Side-chain changes in a nanobody against a virulence factor domain-containing protein

The target was a virulence factor domain-containing protein from Alphaproteobacteria.

Target sequence: MAEVTVVYWRDIPAQVIVGRGRKGAKRQLAERFEKAIDRCAMRVGAAGTDAYLAEWRRGEPYEVPGTPEEAAAREAERLEAAYDQDRLKALIENDGRDATAGEPAGIETTGSTGGES

Starting nanobody, numbered sequentially along the chain: EVQLVESGGGLVQPGGSLTLSCAASGFTSRFIVMAWYRQAPGKKRELVAGIMGRSLTDYMDSVKGRFTISRDNAKNSVYLQMNSLRAEDTAVYYCAATDPNSDGDPLTFDYWGQGTLVTVSS

The two are predicted to dock like this:
């Protein structure tokens, strides 16, 4: 079994890390994920160096079968398929947040003054 | 290993221009954040400009409108175009980088070049 961690900017995935310590395997997702993060960060105003860096996070680790390198490639392919262009667009339009969280603490997101341009 | 190599420093008159370049090697991540810092004698090192992703830029107030940071993501190279140079811009300029996907603290730049001296003097 291999331990997988996905790295996100807010809720947009960027990279898969597999394994522990220095022997881990890594796999970057396709370039469209970098573009989505960039567009989202510009849209939400996270453009200062510290503000941008503060939004990076690691997801909860999970286990999959295979070697670290096999698991990294397979999980990256799975994520690329699950996060198609329509889903990335929806994430960007929702401030980089996955709507499946479902529990708005805020009230202003429904009043969307920025619109969908 | 990861290396950052600056170039383009030199002596220039006030009002002049220089372009600094930083070539990064050994990085494989597209998410490397790169920046220029400077340090004048007797002063603290300060952020001059940062670039995140393809187009997100950050500048210290005193250089806005005069300096432009840019990058070539395919080469992991970053540039600093410095125009309208002033005596107070005299410093050693450092290229710096951090990988927010590494195990390090992303708010601390882990990789530094050797520095390139910029002297603005008549």
């Amino acid at each position: 079994m291999a331990e997988v961690t996905v790295v996100y900017w807010r809720d947009i995935p960027a990279q898969v890390i597999v394994g522990r310590g220095r022997k881990g395997a890594k796999r970057q997702l396709a370039e469209r994920f970098e573009k989505a993060i960039d567009r989202c960060a510009m849209r939400v105003g996270a453009a200062g160096t510290d503000a941008y860096l503060a939004e990076w996070r690691r997801g909860e680790p999970y286990e999959v079968p295979g070697t670290p390198e096999e698991a990294a490639a397979r999980e990256a392919e799975r994520l690329e398929a699950a996060y198609d262009q329509d889903r990335l667009k929806a994430l960007i339009e929702n401030d980089g947040r996955d709507a499946t969280a479902g529990e708005p603490a805020g009230i202003e997101t429904t009043g969307s003054t920025g619109g969908e341009s | 290993e990861v290396q950052l190599v600056e170039s383009g420093g030199g002596l220039v008159q006030p009002g002049g221009s220089l372009t600094l370049s930083c070539a990064a090697s050994g990085f494989t991540s597209r998410f490397i954040v790169m920046a220029w810092y400077r340090q004048a004698p007797g002063k603290k090192r300060e952020l001059v400009a940062g670039i995140m992703g393809r187009s997100l830029t950050d500048y210290m107030d005193s250089v806005k409108g005069r300096f432009t940071i840019s990058r070539d993501n395919a080469k992991n190279s970053v540039y600093l175009q410095m125009n309208s140079l002033r005596a107070e811009d005299t410093a050693v300029y450092y290229c710096a980088a951090t990988d927010p996907n590494s195990d390090g603290d992303p708010l601390t730049f882990d990789y530094w070049g050797q520095g390139t001296l910029v002297t603005v003097s008549s």

All structures, and the effect of every change on binding, were predicted by computation rather than measured.

Under Phe31Arg and Arg54Ser, predicted affinity for the target went down. In the binder's CDR2 loop, Arg54 had formed salt bridges with the target's helical Glu31 and Glu34, whereas serine only grazed nearby Asp38. In CDR1, Arg31 gained contacts that phenylalanine had lacked, lying against target Glu34 and pairing with Asp38. Moving the positive charge apparently served this acidic patch less well, and the starting design remained the parent sequence.

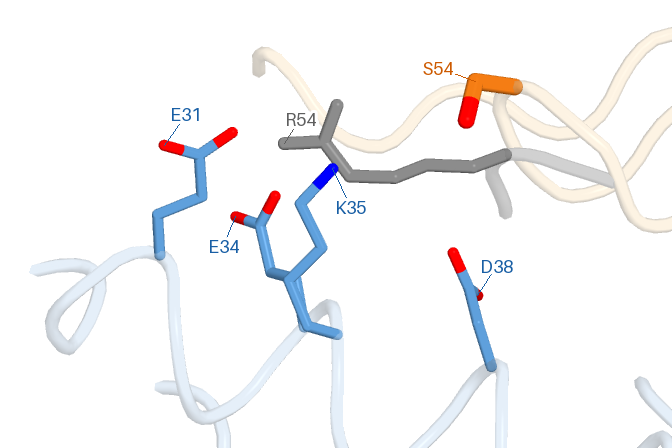
Arg54Ser is shown with the old side chain in gray, the new one in orange, and target Glu31, Glu34, Lys35 and Asp38 in blue. The close-ups each come from a single predicted structure, whose polar contacts are dashed; some don't hold up in repeat predictions, and the text doesn't count them.

Leu56Ile was evaluated for its effect on binding, and the prediction was favorable. Leucine at this CDR2 position had rested on target Met42 and Tyr52. Isoleucine kept those contacts and added Asp38 and Ala47, suggesting that a side chain branched nearer the backbone fitted this surface better. This candidate became the parent sequence.

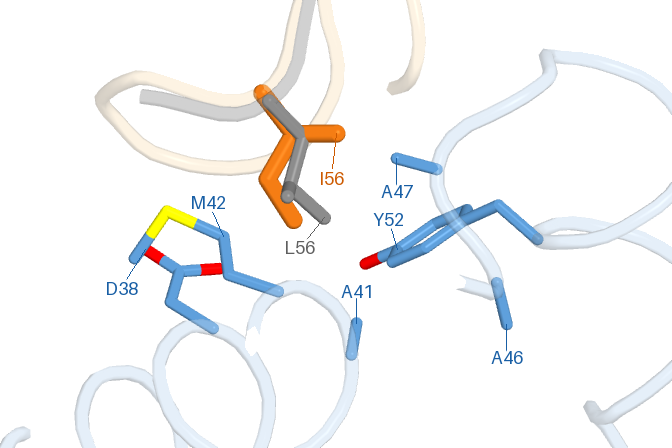
Leu56Ile is shown beside target Asp38, Met42, Ala47 and Tyr52.

The Met52Leu and Asp58Gln substitutions greatly reduced predicted affinity. In the parent's CDR2, Met52 lay against target Thr49 and Tyr52, while Asp58 touched Gly48 and hydrogen-bonded to the backbone and side chain of Thr49. The candidate could not be placed reliably on the target, so its new contacts were unknown.

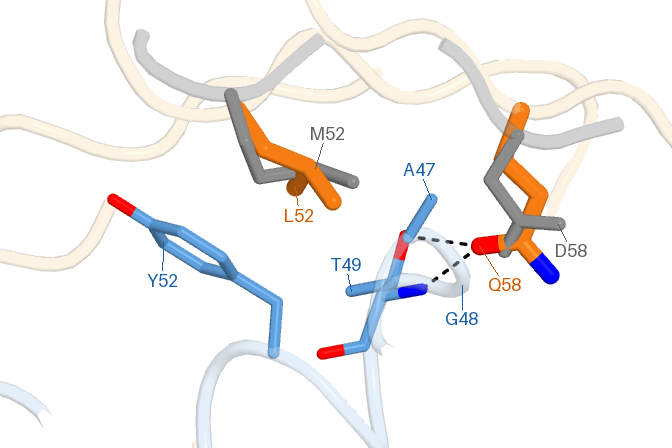
Met52Leu and Asp58Gln are shown with target Gly48, Thr49 and Tyr52.

Consider Met52Arg, which was predicted to worsen binding sharply. Arginine formed a salt bridge with target Asp38 and a hydrogen bond to the Ala47 backbone, but gave up methionine's contact with Thr49. Binder Arg54 also lost its backbone hydrogen bond to Asp38, and binder Ile56 lost Ala47. The new polar contacts seem to have come at the expense of a well-fitted CDR2.

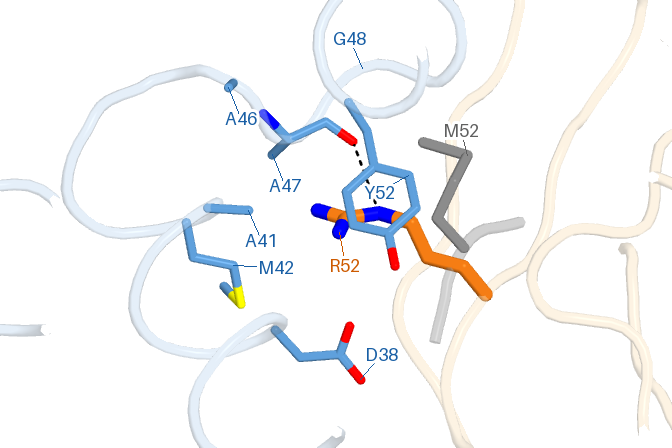
Met52Arg is shown among target Asp38, Ala47, Gly48 and Tyr52.

Under Val33Phe, modelled affinity fell steeply. This CDR1 valine had sat against target Tyr52 and Leu53. Phenylalanine kept Leu53 but exchanged Tyr52 for Thr49, and elsewhere in the loop binder Thr28 and Phe31 lost contacts. The ring was probably too large for the space, however suitable its hydrophobic character.

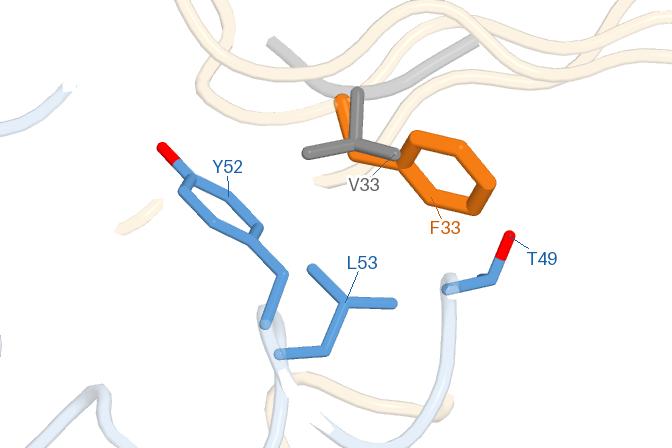
Val33Phe is shown against target Thr49, Tyr52 and Leu53.

Phe31Gln and Asp58Ser were evaluated together, and the binding prediction was strongly unfavorable. In the parent carrying Ile56, binder Phe31 had settled against target Ala14, Glu34, Ile37 and Trp56. The changes removed both that ring and the carboxylate that held target Thr49. No dependable bound arrangement emerged, and the two effects could not be separated.

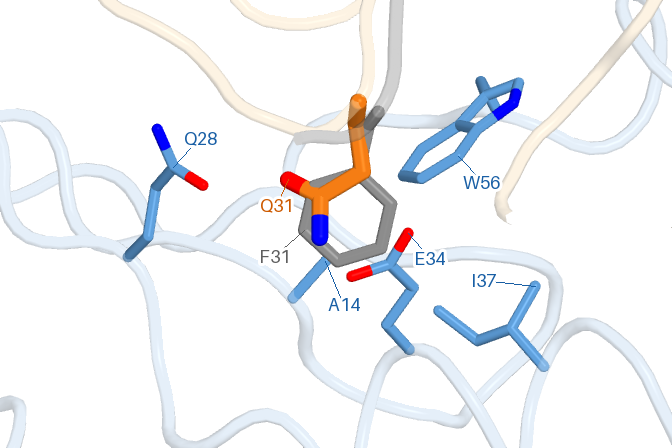
Phe31Gln is shown with target Ala14, Glu34, Ile37 and Trp56.

The Pro106Asp substitution reduced predicted affinity. Proline in CDR3 had only brushed target Leu53 and Trp56, and aspartate made no lasting contact. The binder shifted on the target, and its Thr28 and Arg30 lost backbone hydrogen bonds with target Gln28. Proline may therefore have mattered more for shaping the loop than for direct contact.

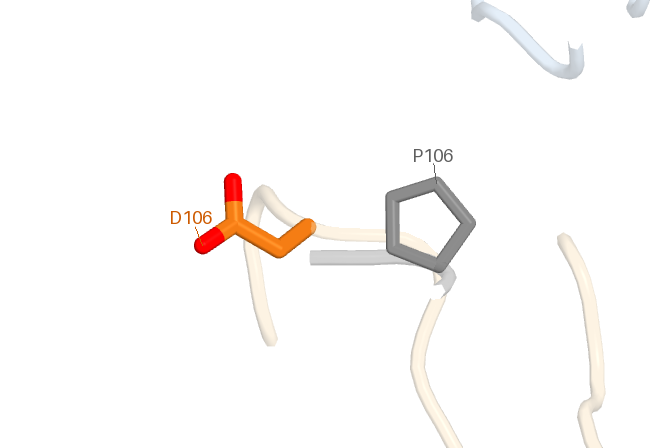
Pro106Asp is shown with the earlier binder laid onto the new pose and no target residue close enough to draw.

Consider Phe31Ile with Asp58Leu, which was expected to weaken binding greatly. Isoleucine kept position 31 hydrophobic but lacked the ring that had lain against target Ile37 and Trp56. Leucine resembled aspartate in shape but could not supply its hydrogen bonds to target Thr49. Either loss might have mattered, but the modelled complex was too uncertain to tell.

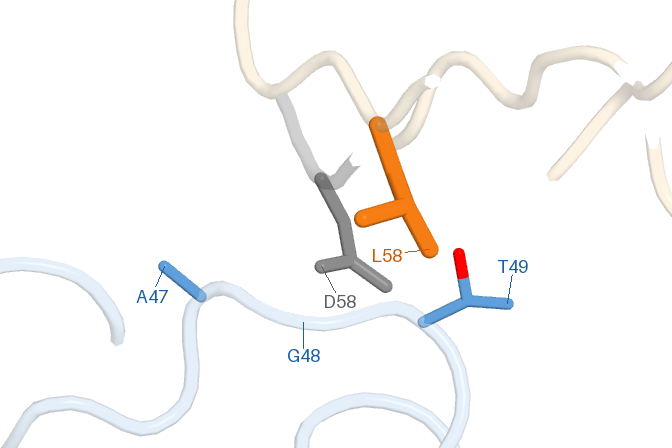
Asp58Leu is shown beside target Ala47, Gly48 and Thr49.

Under Phe31Leu alone, computed affinity went down. Leucine held none of phenylalanine's contacts with target Ala14, Glu34, Ile37 and Trp56, and binder Arg30 no longer lay against Glu34. In this parent sequence, the broad aromatic ring seemed to reach a surface that a smaller hydrophobic group could not.

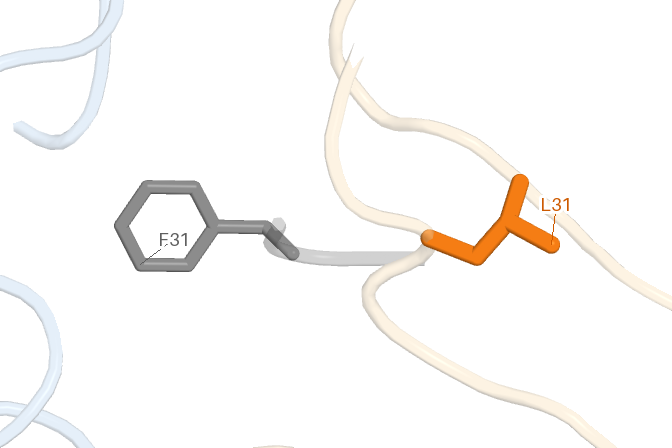
Phe31Leu is shown with the earlier binder superimposed on the new pose and no target residue within drawing distance.

Met52Ile and Asp58Ile were evaluated as a pair, and their predicted effect on binding was highly unfavorable. Branched hydrocarbons replaced the flexible methionine and the hydrogen-bonding aspartate, both of which had met target Thr49. The candidate had no trustworthy placement from which to read new contacts, though the result again suggested that this region tolerated little alteration.

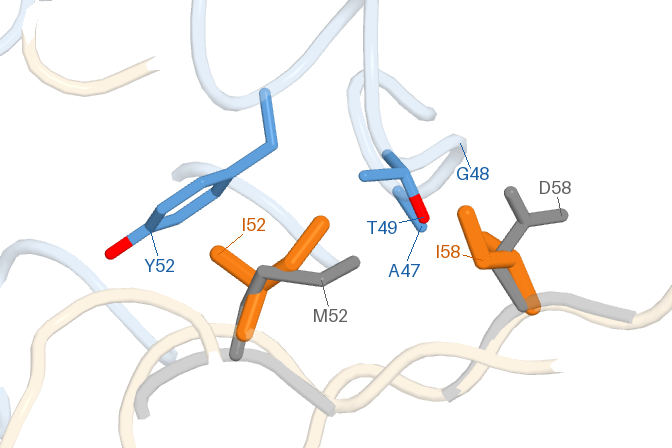
Met52Ile and Asp58Ile are shown laid onto the earlier design's pose, near target Gly48, Thr49 and Tyr52.

The Thr98Val and Asn101Ala substitutions in CDR3 enhanced predicted affinity. Valine kept threonine's contact with target Leu53 while offering it a methyl group in place of a hydroxyl. Asn101 had touched target Val7 and Gln15, whereas alanine lay against Gln15 and Trp56 and made a backbone hydrogen bond to Gln15. Binder Pro100 and Pro106 gained contacts with Leu53 and Trp56, respectively, although binder Asp103 lost its salt bridge with target Arg58. Better hydrophobic packing was a plausible cause, and both changes entered the parent sequence.

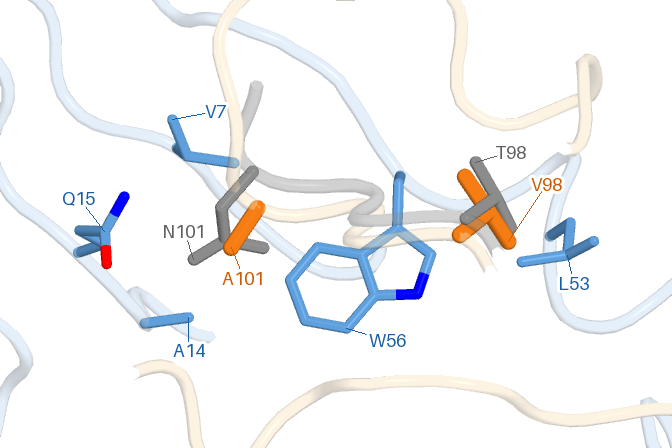
Thr98Val and Asn101Ala are shown with target Val7, Gln15, Leu53 and Trp56.

Consider Ser29Thr with Asp103Arg, which left predicted binding about the same. In CDR1, Ser29 had skimmed target Gln28, while threonine rested on Lys26. In CDR3, Asp103 had made a backbone hydrogen bond to target Arg58, while arginine sat near the like charge of Arg20. Gains and losses may have cancelled, and neither change was kept.

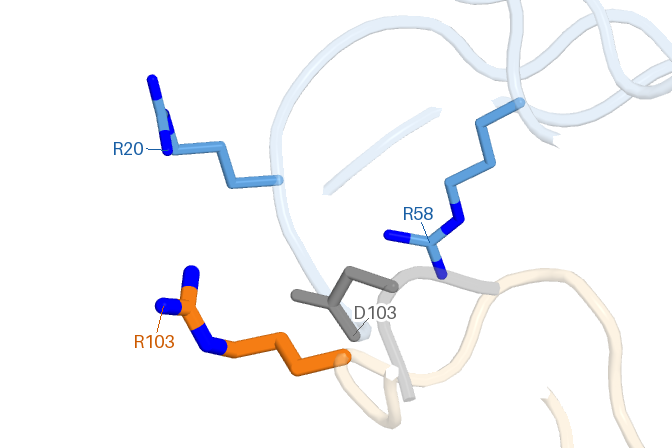
Asp103Arg is shown near target Arg20 and Arg58, with the earlier binder laid onto the new pose.

Under Ile32Val and Asp110Lys, predicted affinity went up. Ile32 in CDR1 had made no stable contact, yet the smaller valine reached target Trp56. Binder Ala101 gained target Ile17 and Lys26 and a backbone hydrogen bond to Arg58, while CDR1 lost hydrogen bonds to target Gln28 and Leu29. Position 110 in CDR3 had no consistent contact before or after, so any contribution from it was presumably indirect. Neither change could be credited alone, and both joined the parent sequence.

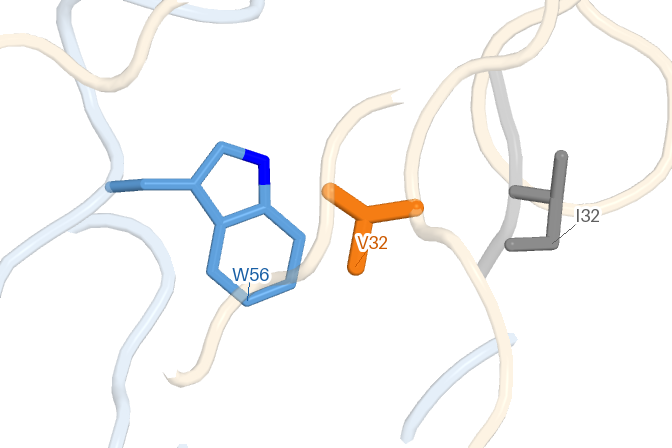
Ile32Val is shown beside target Trp56.

Gly53Asn and Asp58Leu were evaluated together, and the computed effect on binding was markedly unfavorable. Glycine in CDR2 had lightly touched target Glu34, Asp38 and Tyr52. Asparagine hydrogen-bonded to Asp38, but binder Arg54 lost its own backbone bond there. Leu58 lay against target Gly48 and Thr49 without aspartate's hydrogen bonds, consistent with the idea that packing alone was insufficient at this site.

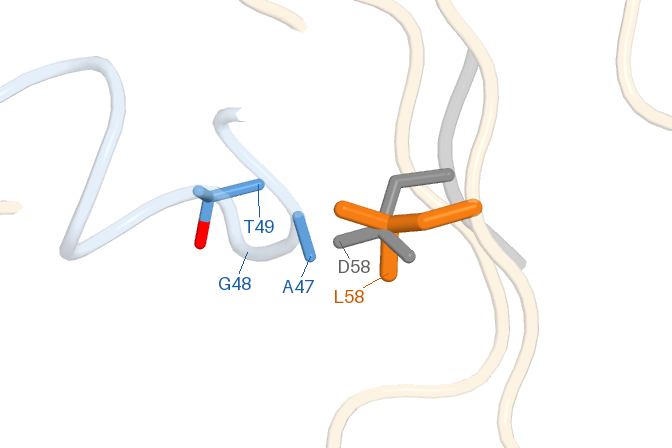
Asp58Leu is shown with target Ala47, Gly48 and Thr49.

The Ile56Tyr and Ala101Trp substitutions severely reduced modelled affinity. Tyrosine kept target Met42 but traded Asp38 and Ala47 for Ala41, Ala46 and Tyr52, hydrogen-bonding to the Ala46 backbone. Tryptophan added target Gln15 but lost alanine's backbone bond to Arg58. The salt bridges from binder Asp99 and Asp103 to target Lys26 and Arg58 also disappeared, so the bulky rings may have held the loops out of position.

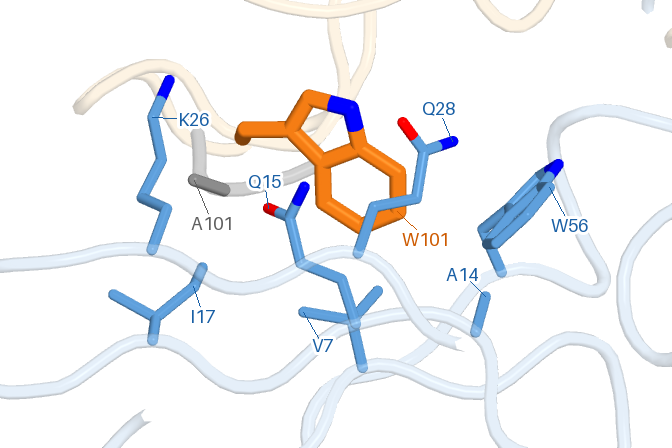
Ala101Trp is shown among target Gln15, Ile17, Lys26 and Trp56.

Consider Gly53Gln with Ile56Met, which was predicted to worsen binding. Glutamine reached beyond glycine's light contacts to hydrogen-bond with target Tyr52 and touch Trp56. Methionine kept target Met42 and Ala47 and exchanged Asp38 for Ala41 and Tyr52. However, binder Val33 lost target Leu53, Arg54 lost its backbone bond to target Asp38, and Asp103 lost its salt bridge. The longer side chains probably displaced more useful contacts than they added, and the parent sequence stood.

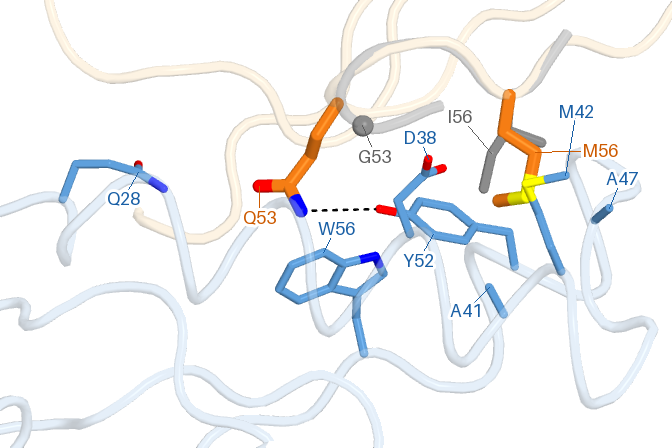
Gly53Gln and Ile56Met are shown with target Asp38, Met42, Tyr52 and Trp56.

The best design carried Ile32Val, Leu56Ile, Thr98Val, Asn101Ala and Asp110Lys. It was predicted to bind far better than the starting nanobody, and its interface was modelled with confidence.

Final sequence: EVQLVESGGGLVQPGGSLTLSCAASGFTSRFVVMAWYRQAPGKKRELVAGIMGRSITDYMDSVKGRFTISRDNAKNSVYLQMNSLRAEDTAVYYCAAVDPASDGDPLTFKYWGQGTLVTVSS

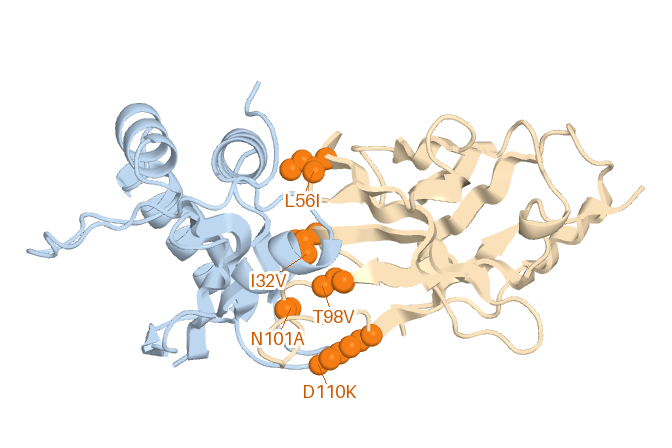
The final complex is shown with the target in pale blue, the binder in pale orange and the side chains that differ from the start as orange spheres.

The predictions favored closely fitted hydrophobic side chains over the target's Thr49, Tyr52, Leu53 and Trp56, supplied by binder Val32, Val33, Leu47, Met52, Val98, Leu107 and Phe109. They also favored isoleucine at binder position 56, against target Met42 and Ala47. Polar contacts surrounded this core. Binder Arg30 and Arg54 met the acidic helix bearing target Glu34, binder Asp99 and Asp103 paired with target Lys26 and Arg58, and the small Ala101 brought the CDR3 backbone up to Arg58. Binder Asp58 hydrogen-bonded to target Thr49, and every candidate that replaced it fared far worse, although it was never changed alone.

Among single changes to the binder, the predictions disfavored arginine at 52, phenylalanine at 33, leucine at 31 and aspartate at 106. Paired changes argued less directly against removing Arg54 or enlarging positions 53, 56 and 101. Overall, the predictions favored modest adjustments of shape that preserved the CDR2 hydrogen bonds over large side chains that gained contacts at their neighbors' expense.